How do you grip a surface that bristles with charge? This site on NrdR, a transcriptional repressor from unclassified Candidatus Saccharibacteria, spreads arginines and lysines across helices and strands, among a few nonpolar side chains. A binder that covers it must make up for the water it strips from those charges. Nobody has measured binding here; the structures and outcomes alike are computed predictions.

Target: MVCVYCGNDTAVTNSRLQKRSNQVWRRRQCKACRAVFTTLEAIDIPTTLIVDSRGRSEPFLPDKLYTEVLLALQDRKDAYVAAREATNTIIKELLKLPDKPLFHPEQISRVVGAVLKRLDRRAYLRYAAEHPSLQ

Starting minibinder: GHSLAFDSDDDPALDVYLNMALNRAMQAAFDEFDRRAIERRRARGEDPDEVYGARNAGMSDDEFDRLYDELTEALVRRLLAQ

Co-folded model of the target and the binder:
């Protein structure tokens, strides 16, 4: 991994496995400009999980899910951070299903609804209005 | 291992709050590791800007894990209180 600022070689100064998020966190320092920064090694979800949409297999796109969750949470002051981490929780819940790595849109919506219902009732109602299977 | 006061296995709302705290807590723990490594090098008359290759230079693995757990718990409690 090269320096994010100057492109020169870096060294790892600390490395920790974050089990809860299944990520390896690394603190790095540039050998040239001495800047410090953090890198994350994580599962690439779009190449791992699949959505069956009307008989077609498409990558599961966390950014698409994030956008829908963000719109549901839009009235919150912390909407962007809450939507990001709710998306992470939803993906963790999907990975508990026996159908992994292949999901139908209705399975995804049910998990989103279940998480939002516990997290924020107004967000759940906004989301459910756009997803008839939750009615 | 983690010794968090919260169990989120059956509570997705708590899991969201824990996820919101995790990245910030890890970054804060890395910042404290770096700060202690710099202090230790200054105390030895060494280059205080060099922190790479120095496992445990700022704190031990156990100290790091304890700090990380404490920061995570504190951040979650603040989120739940608002």
């Amino acid at each position: 991994m090269v320096c994010v600022y100057c492109g020169n070689d870096t060294a790892v100064t600390n490395s920790r496995l974050q089990k809860r998020s299944n990520q390896v966190w690394r603190r790095r320092q540039c050998k040239a400009c001495r800047a410090v920064f953090t890198t994350l090694e994580a599962i690439d979800i779009p190449t791992t999980l699949i959505v069956d949409s009307r008989g077609r297999s498409e990558p599961f796109l966390p950014d698409k899910l994030y956008t829908e969750v963000l719109l549901a949470l839009q009235d919150r002051k912390d909407a962007y951070v809450a939507a990001r981490e709710a998306t992470n929780t939803i993906i963790k819940e999907l990975l508990k299903l026996p159908d992994k790595p292949l999901f139908h849109p209705e399975q995804i919506s049910r998990v989103v609804g279940a998480v939002l219902k516990r997290l924020d009732r107004r967000a759940y109602l906004r989301y459910a209005a756009e997803h008839p299977s939750l009615q | 291992g983690h010794s968090l006061a919260f169990d989120s296995d059956d509570d997705p709302a708590l899991d969201v709050y824990l996820n919101m705290a995790l990245n910030r807590a890890m970054q804060a723990a890395f910042d404290e590791f770096d700060r202690r490594a710099i202090e230790r090098r200054r105390a030895r008359g060494e280059d205080p800007d060099e922190v790479y290759g120095a496992r445990n230079a700022g704190m031990s693995d156990d100290e790091f894990d304890r700090l990380y757990d404490e920061l995570t718990e504190a951040l979650v409690r603040r989120l739940l209180a608002q």

Each round modifies the best design so far. Residues belong to the binder unless marked as the target's.

Problem: With glutamine in place of Met26, is predicted affinity enhanced over the starting design?

Solution: No, diminished. Met26, in the first helix, lies against target Arg16 and Trp25, and the variant cannot be placed reliably. A polar amide presumably suits that tryptophan less well than methionine does.

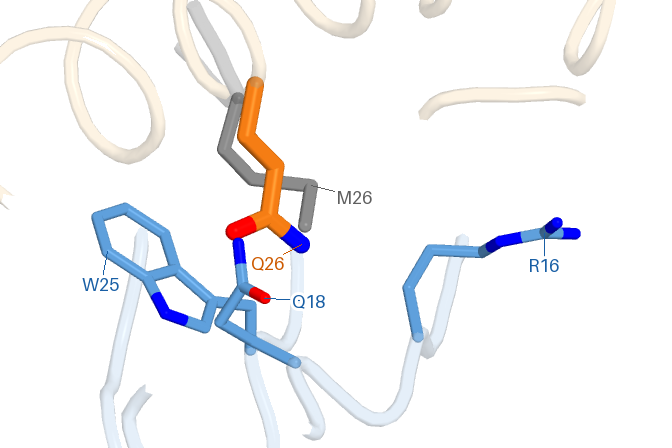
Glutamine (orange) in place of Met26 (gray), overlaid on the earlier pose, with target Arg16, Gln18 and Trp25 (blue). The close-ups each come from a single predicted structure, whose polar contacts are dashed; some don't hold up in repeat predictions, and the text doesn't count them.

Problem: Does modelled binding get worse or better with asparagine in place of Asp9, phenylalanine in place of Asn23 and threonine in place of Asp31?

Solution: Far worse, most likely. Asp9 grazes target Lys96, Asn23 meets target Trp25, and Asp31 forms a salt bridge with target Arg27. The variant has no dependable pose, so crowding and lost charge pairing remain guesses.

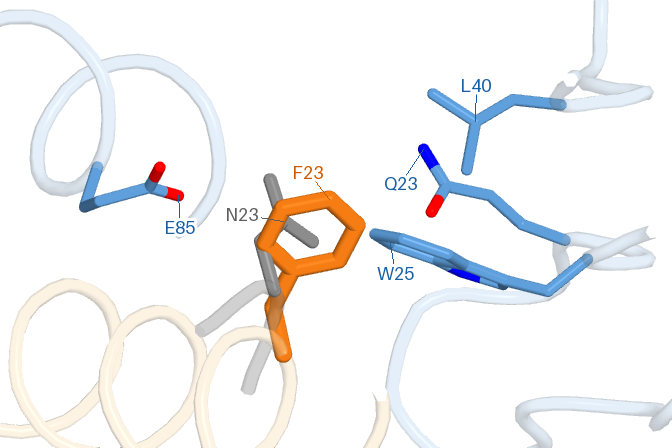
Phenylalanine in place of Asn23, overlaid on the earlier pose near target Trp25 and Glu85.

Problem: How does histidine in place of Asp61 change predicted affinity?

Solution: It probably leaves it unchanged, so Asp61 stays. This second-helix position trades its salt bridge with target Arg16 for packing while still hydrogen bonding, perhaps an even exchange.

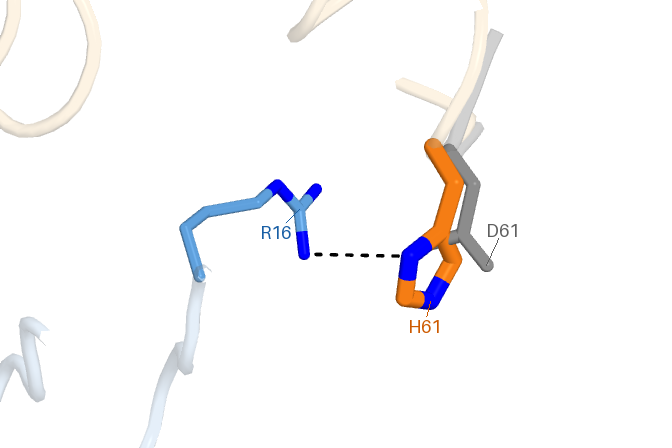
Histidine in place of Asp61, beside target Arg16.

Problem: Does valine in place of Ser8 enhance computed affinity?

Solution: No, it is comparable, and we keep serine. The loop's hydrogen bond to target Arg20 disappears, suggesting that it contributes little.

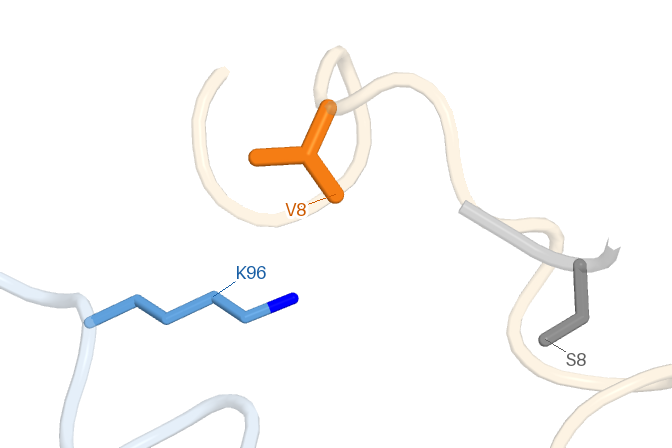
Valine in place of Ser8 near target Lys96, with the old binder overlaid on the new pose.

Problem: Should we expect worse or better binding with alanine in place of Leu22?

Solution: Far better, most likely, and we carry it forward. Leucine rests against target Arg20, whereas alanine only brushes target Gln18 and Arg20. Meanwhile Asn19, a helical turn away, gains a hydrogen bond to that arginine. Removing bulk may let it settle against a polar partner.

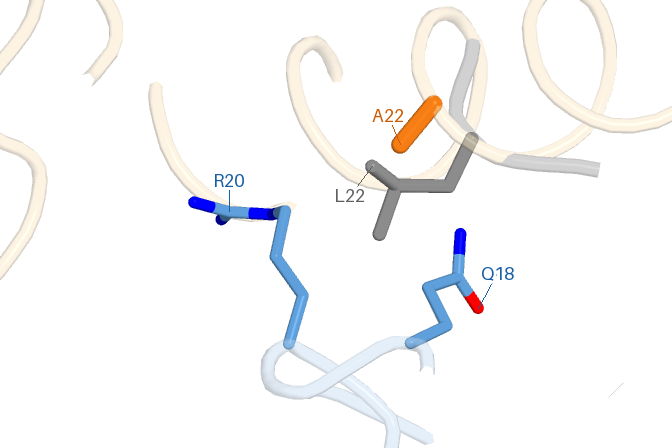
Alanine in place of Leu22, beside target Gln18 and Arg20.

Problem: What does lysine in place of Tyr17 do to predicted affinity?

Solution: It probably lowers it. The tyrosine ring covers target Leu119, which lysine scarcely reaches. A flexible, charged chain seems a poor substitute on this nonpolar patch.

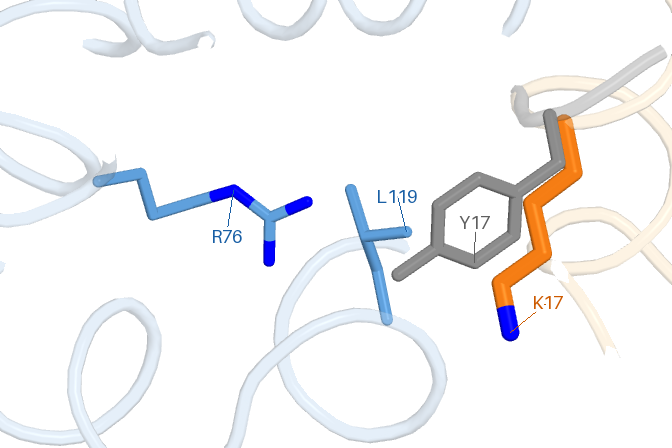
Lysine in place of Tyr17, near target Arg76 and Leu119.

Problem: Is modelled affinity enhanced by serine in place of Met26, tyrosine in place of Phe33 and glutamine in place of Arg55?

Solution: No, diminished. Tyr33 and Gln55 gain hydrogen bonds to the target backbone at Thr13 and Ser15, respectively. Serine, however, keeps only target Trp25 among methionine's partners, losing target Arg16 and Gln18. That loss may outweigh the gains, though the three effects cannot be separated.

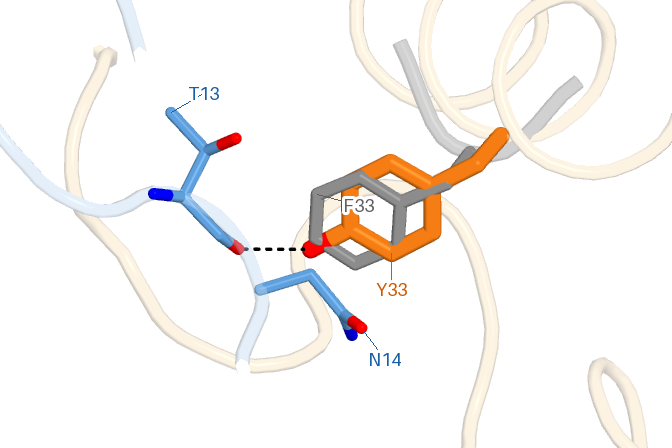
Tyrosine in place of Phe33, beside target Thr13 and Asn14.

Problem: Is predicted binding worse or better with tyrosine in place of Ser8, histidine in place of Ala22 and isoleucine in place of Gly53?

Solution: Worse, most likely. Tyr8 loses serine's hydrogen bond, His22 leans on target Arg20, and Ile53 reaches from a loop to target Thr13 and Gln29. Renewed bulk at position 22 is a plausible but unproven cause.

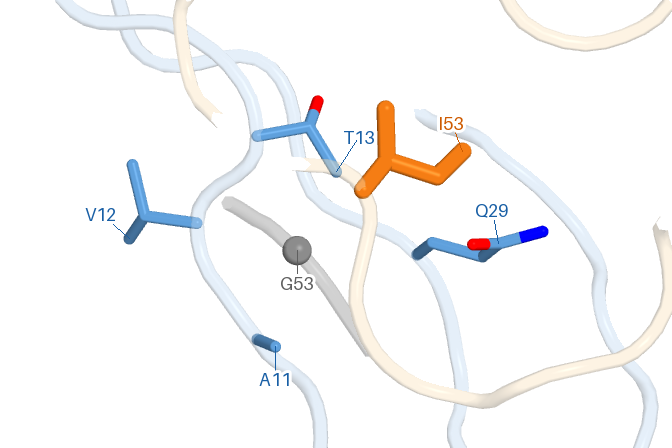
Isoleucine in place of Gly53, near target Ala11, Val12, Thr13 and Gln29.

Problem: How does computed affinity respond to threonine in place of Asp31, isoleucine in place of Gly53 and leucine in place of Phe64?

Solution: It probably falls sharply. The replacements remove the charge facing target Arg27, a flexible loop glycine and the ring against target Arg16. No trustworthy arrangement emerges to show which matters most.

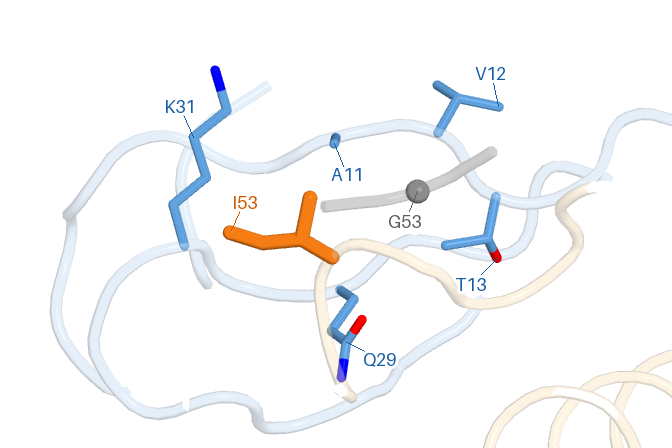
Isoleucine in place of Gly53, overlaid on the earlier pose near target Thr13, Gln29 and Lys31.

Problem: Does glutamate in place of Asp15 enhance predicted affinity?

Solution: No, it diminishes it. Salt bridges to target Arg20 and Lys92 survive, but both this residue and Asn19 lose hydrogen bonds to target Thr89. One extra methylene apparently disturbs a closely fitted network.

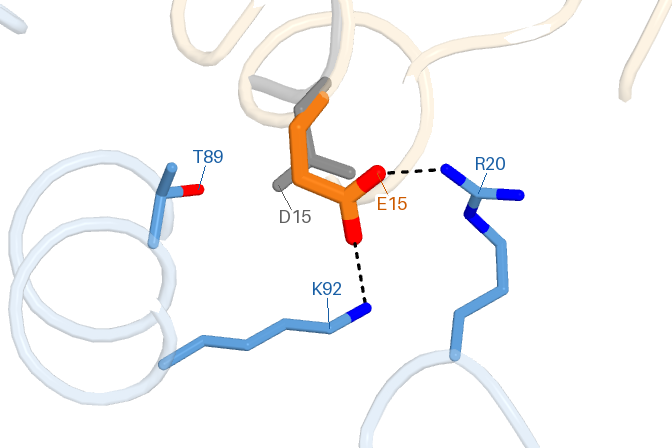
Glutamate in place of Asp15, among target Arg20, Thr89 and Lys92.

Problem: Does modelled binding worsen or improve with isoleucine in place of Val16, tryptophan in place of Tyr17 and glutamate in place of Asp49?

Solution: It most likely worsens. Ile16 loses touch with target Thr89 and Trp17 leaves target Leu119, although Glu49 gains a salt bridge to target Arg34. Asp11 also loses its bridge to target Arg118, so the larger residues may unseat the start of the first helix.

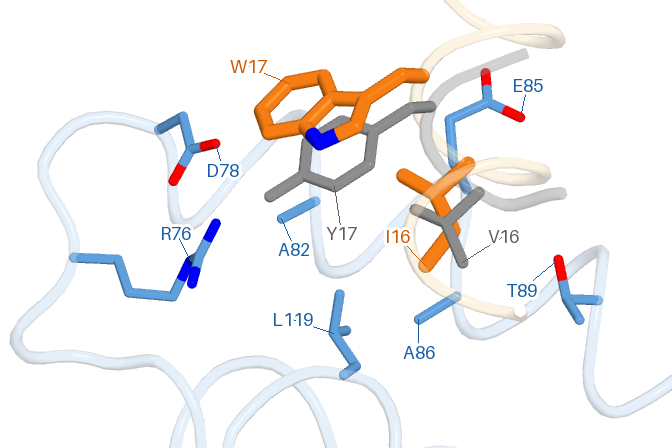
Isoleucine in place of Val16 and tryptophan in place of Tyr17, near target Arg76, Glu85, Thr89 and Leu119.

Problem: How does leucine in place of Phe64, on its own, change predicted affinity?

Solution: It probably lowers it greatly. Leucine still touches target Arg16, but Phe30 no longer does. The contact change is modest for such a loss; perhaps the flat ring holds the arginine where both phenylalanines can meet it.

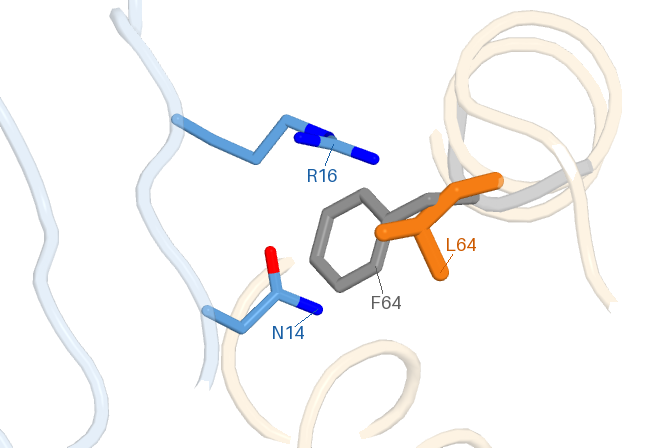
Leucine in place of Phe64, beside target Asn14 and Arg16.

Problem: Is computed affinity enhanced with serine in place of Asp31, phenylalanine in place of Tyr52 and tyrosine in place of Phe64?

Solution: No, greatly diminished, and the binder's placement becomes uncertain. Tyr52 only skims target Gln29, so suspicion falls on the lost charge opposite target Arg27 or the added hydroxyl near target Arg16.

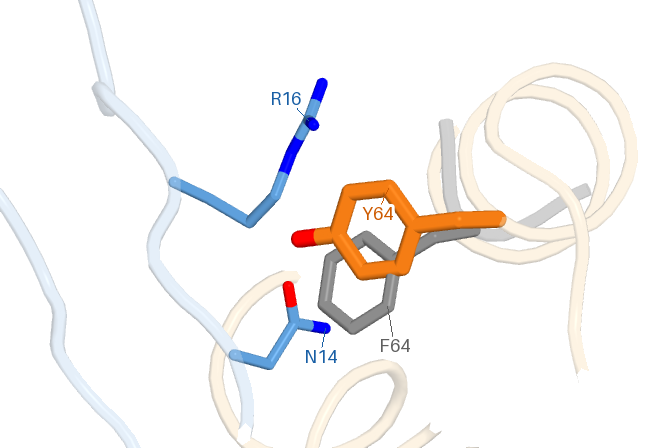
Tyrosine in place of Phe64, overlaid on the earlier pose beside target Asn14 and Arg16.

Problem: Would you expect worse or better binding with isoleucine in place of Met20, serine in place of Phe33 and glutamate in place of Asp34?

Solution: Better, the prediction says, and all three join the best design so far. Ile20 still sits against target Val81 and Glu85, Glu34 still pairs with target Arg27, and Ser33 largely withdraws from target Thr13 and Asn14. Ala22 now nestles against target Arg20. These contacts neither clearly explain the gain nor single out one replacement.

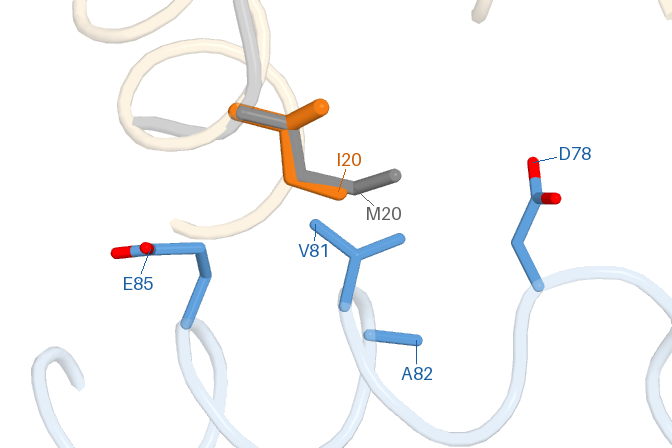
Isoleucine in place of Met20, near target Asp78, Val81, Ala82 and Glu85.

Problem: How does modelled affinity change with asparagine in place of Asp7, phenylalanine in place of Tyr52 and arginine in place of Asn56?

Solution: Probably very little, and none is kept. Position 7 remains clear of the target, Phe52 adds target Gln29 and Cys30 as partners, and Arg56 newly reaches target Thr13 and Gln29. Extra loop contact need not help.

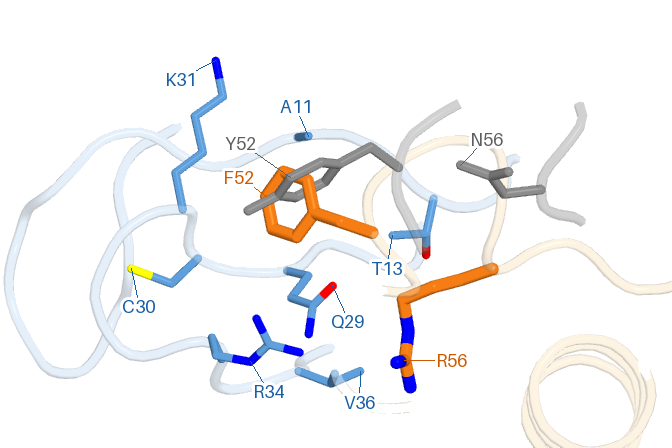
Phenylalanine in place of Tyr52 and arginine in place of Asn56, near target Ala11, Thr13, Gln29, Cys30 and Lys31.

Problem: Does histidine in place of Gln27 enhance predicted affinity?

Solution: No, it diminishes it. Glutamine lightly touches target Trp25, Arg27 and Thr38; histidine presses on the tryptophan, while Ala22 loses its packing against target Arg20. The rigid ring may nudge the helix out of position.

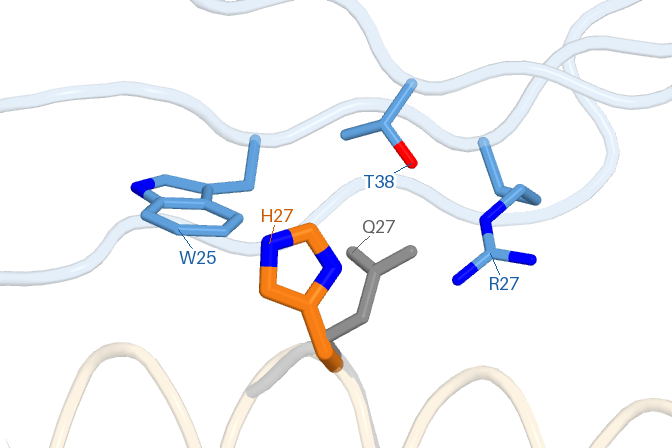
Histidine in place of Gln27, beside target Trp25, Arg27 and Thr38.

Problem: Is computed binding worse or better with only phenylalanine in place of Tyr52?

Solution: Most likely neither, so tyrosine stays. It lies against target Ala11 and Lys31, whereas phenylalanine merely grazes target Gln29. That loop packing appears dispensable.

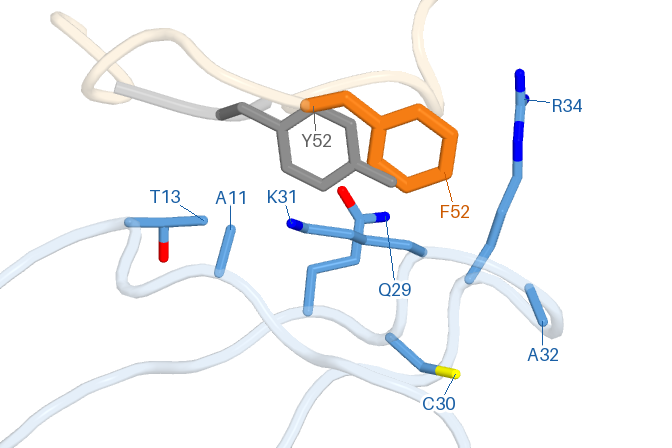
Phenylalanine in place of Tyr52, near target Ala11, Gln29 and Lys31.

Problem: How does glutamate in place of Asp9 alter predicted affinity?

Solution: It probably leaves it unchanged, and we retain aspartate. A backbone hydrogen bond to target Lys96 fades to a glancing contact, apparently at little cost.

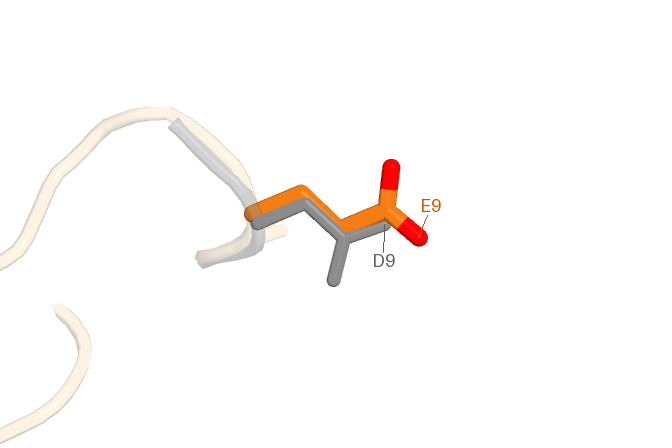
Glutamate in place of Asp9, with no target residue close enough to draw.

Problem: Does lysine in place of Asp65 enhance modelled affinity?

Solution: No, it is comparable, and Asp65 stays. The salt bridge to target Arg16 vanishes, and lysine finds no steady partner. Asp61 still pairs with that arginine, which may suffice.

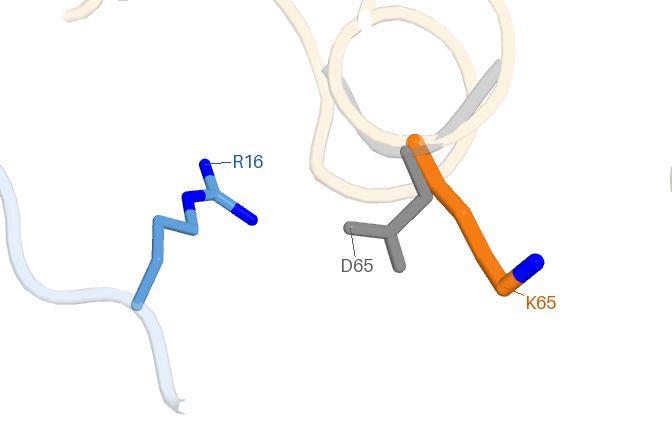
Lysine in place of Asp65, near target Arg16.

The best design overall, predicted to bind far better than the start, has isoleucine in place of Met20, alanine in place of Leu22, serine in place of Phe33 and glutamate in place of Asp34.

Final sequence: GHSLAFDSDDDPALDVYLNIAANRAMQAAFDESERRAIERRRARGEDPDEVYGARNAGMSDDEFDRLYDELTEALVRRLLAQ

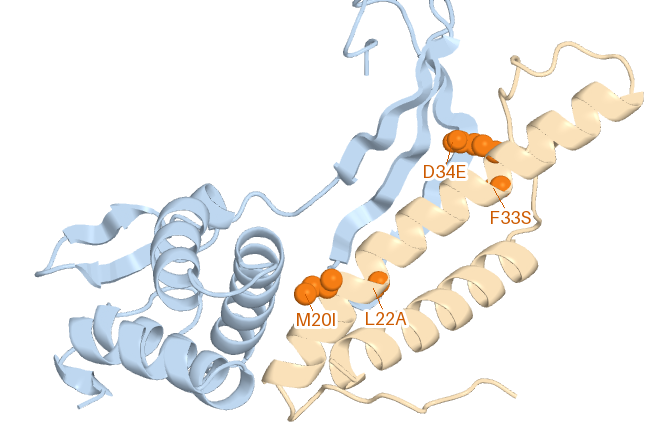
The final complex, with the target pale blue, the binder pale orange and side chains that differ from the start as orange spheres.

So what does this target want? The predictions favor a long helix with a small side chain at position 22, leaving room for target Arg20, and a short acid at 15 that engages target Arg20, Thr89 and Lys92. They favor tyrosine at 17 over target Leu119, methionine at 26 against target Trp25, and especially phenylalanine at 64, which joins Phe30 on target Arg16. Val16, Ile20, Ser33 and the acids at 31 and 34 facing target Arg27 also belong to the favored design, though their evidence comes only from combined replacements.

The predictions argue against bulk at 22, a longer acid at 15, lysine at 17, polar residues at 26, histidine at 27 and leucine at 64. Several loop contacts, and either one of the salt bridges to target Arg16, seem negotiable. Even on this charged surface, a side chain's shape and length appear to matter as much as its charge.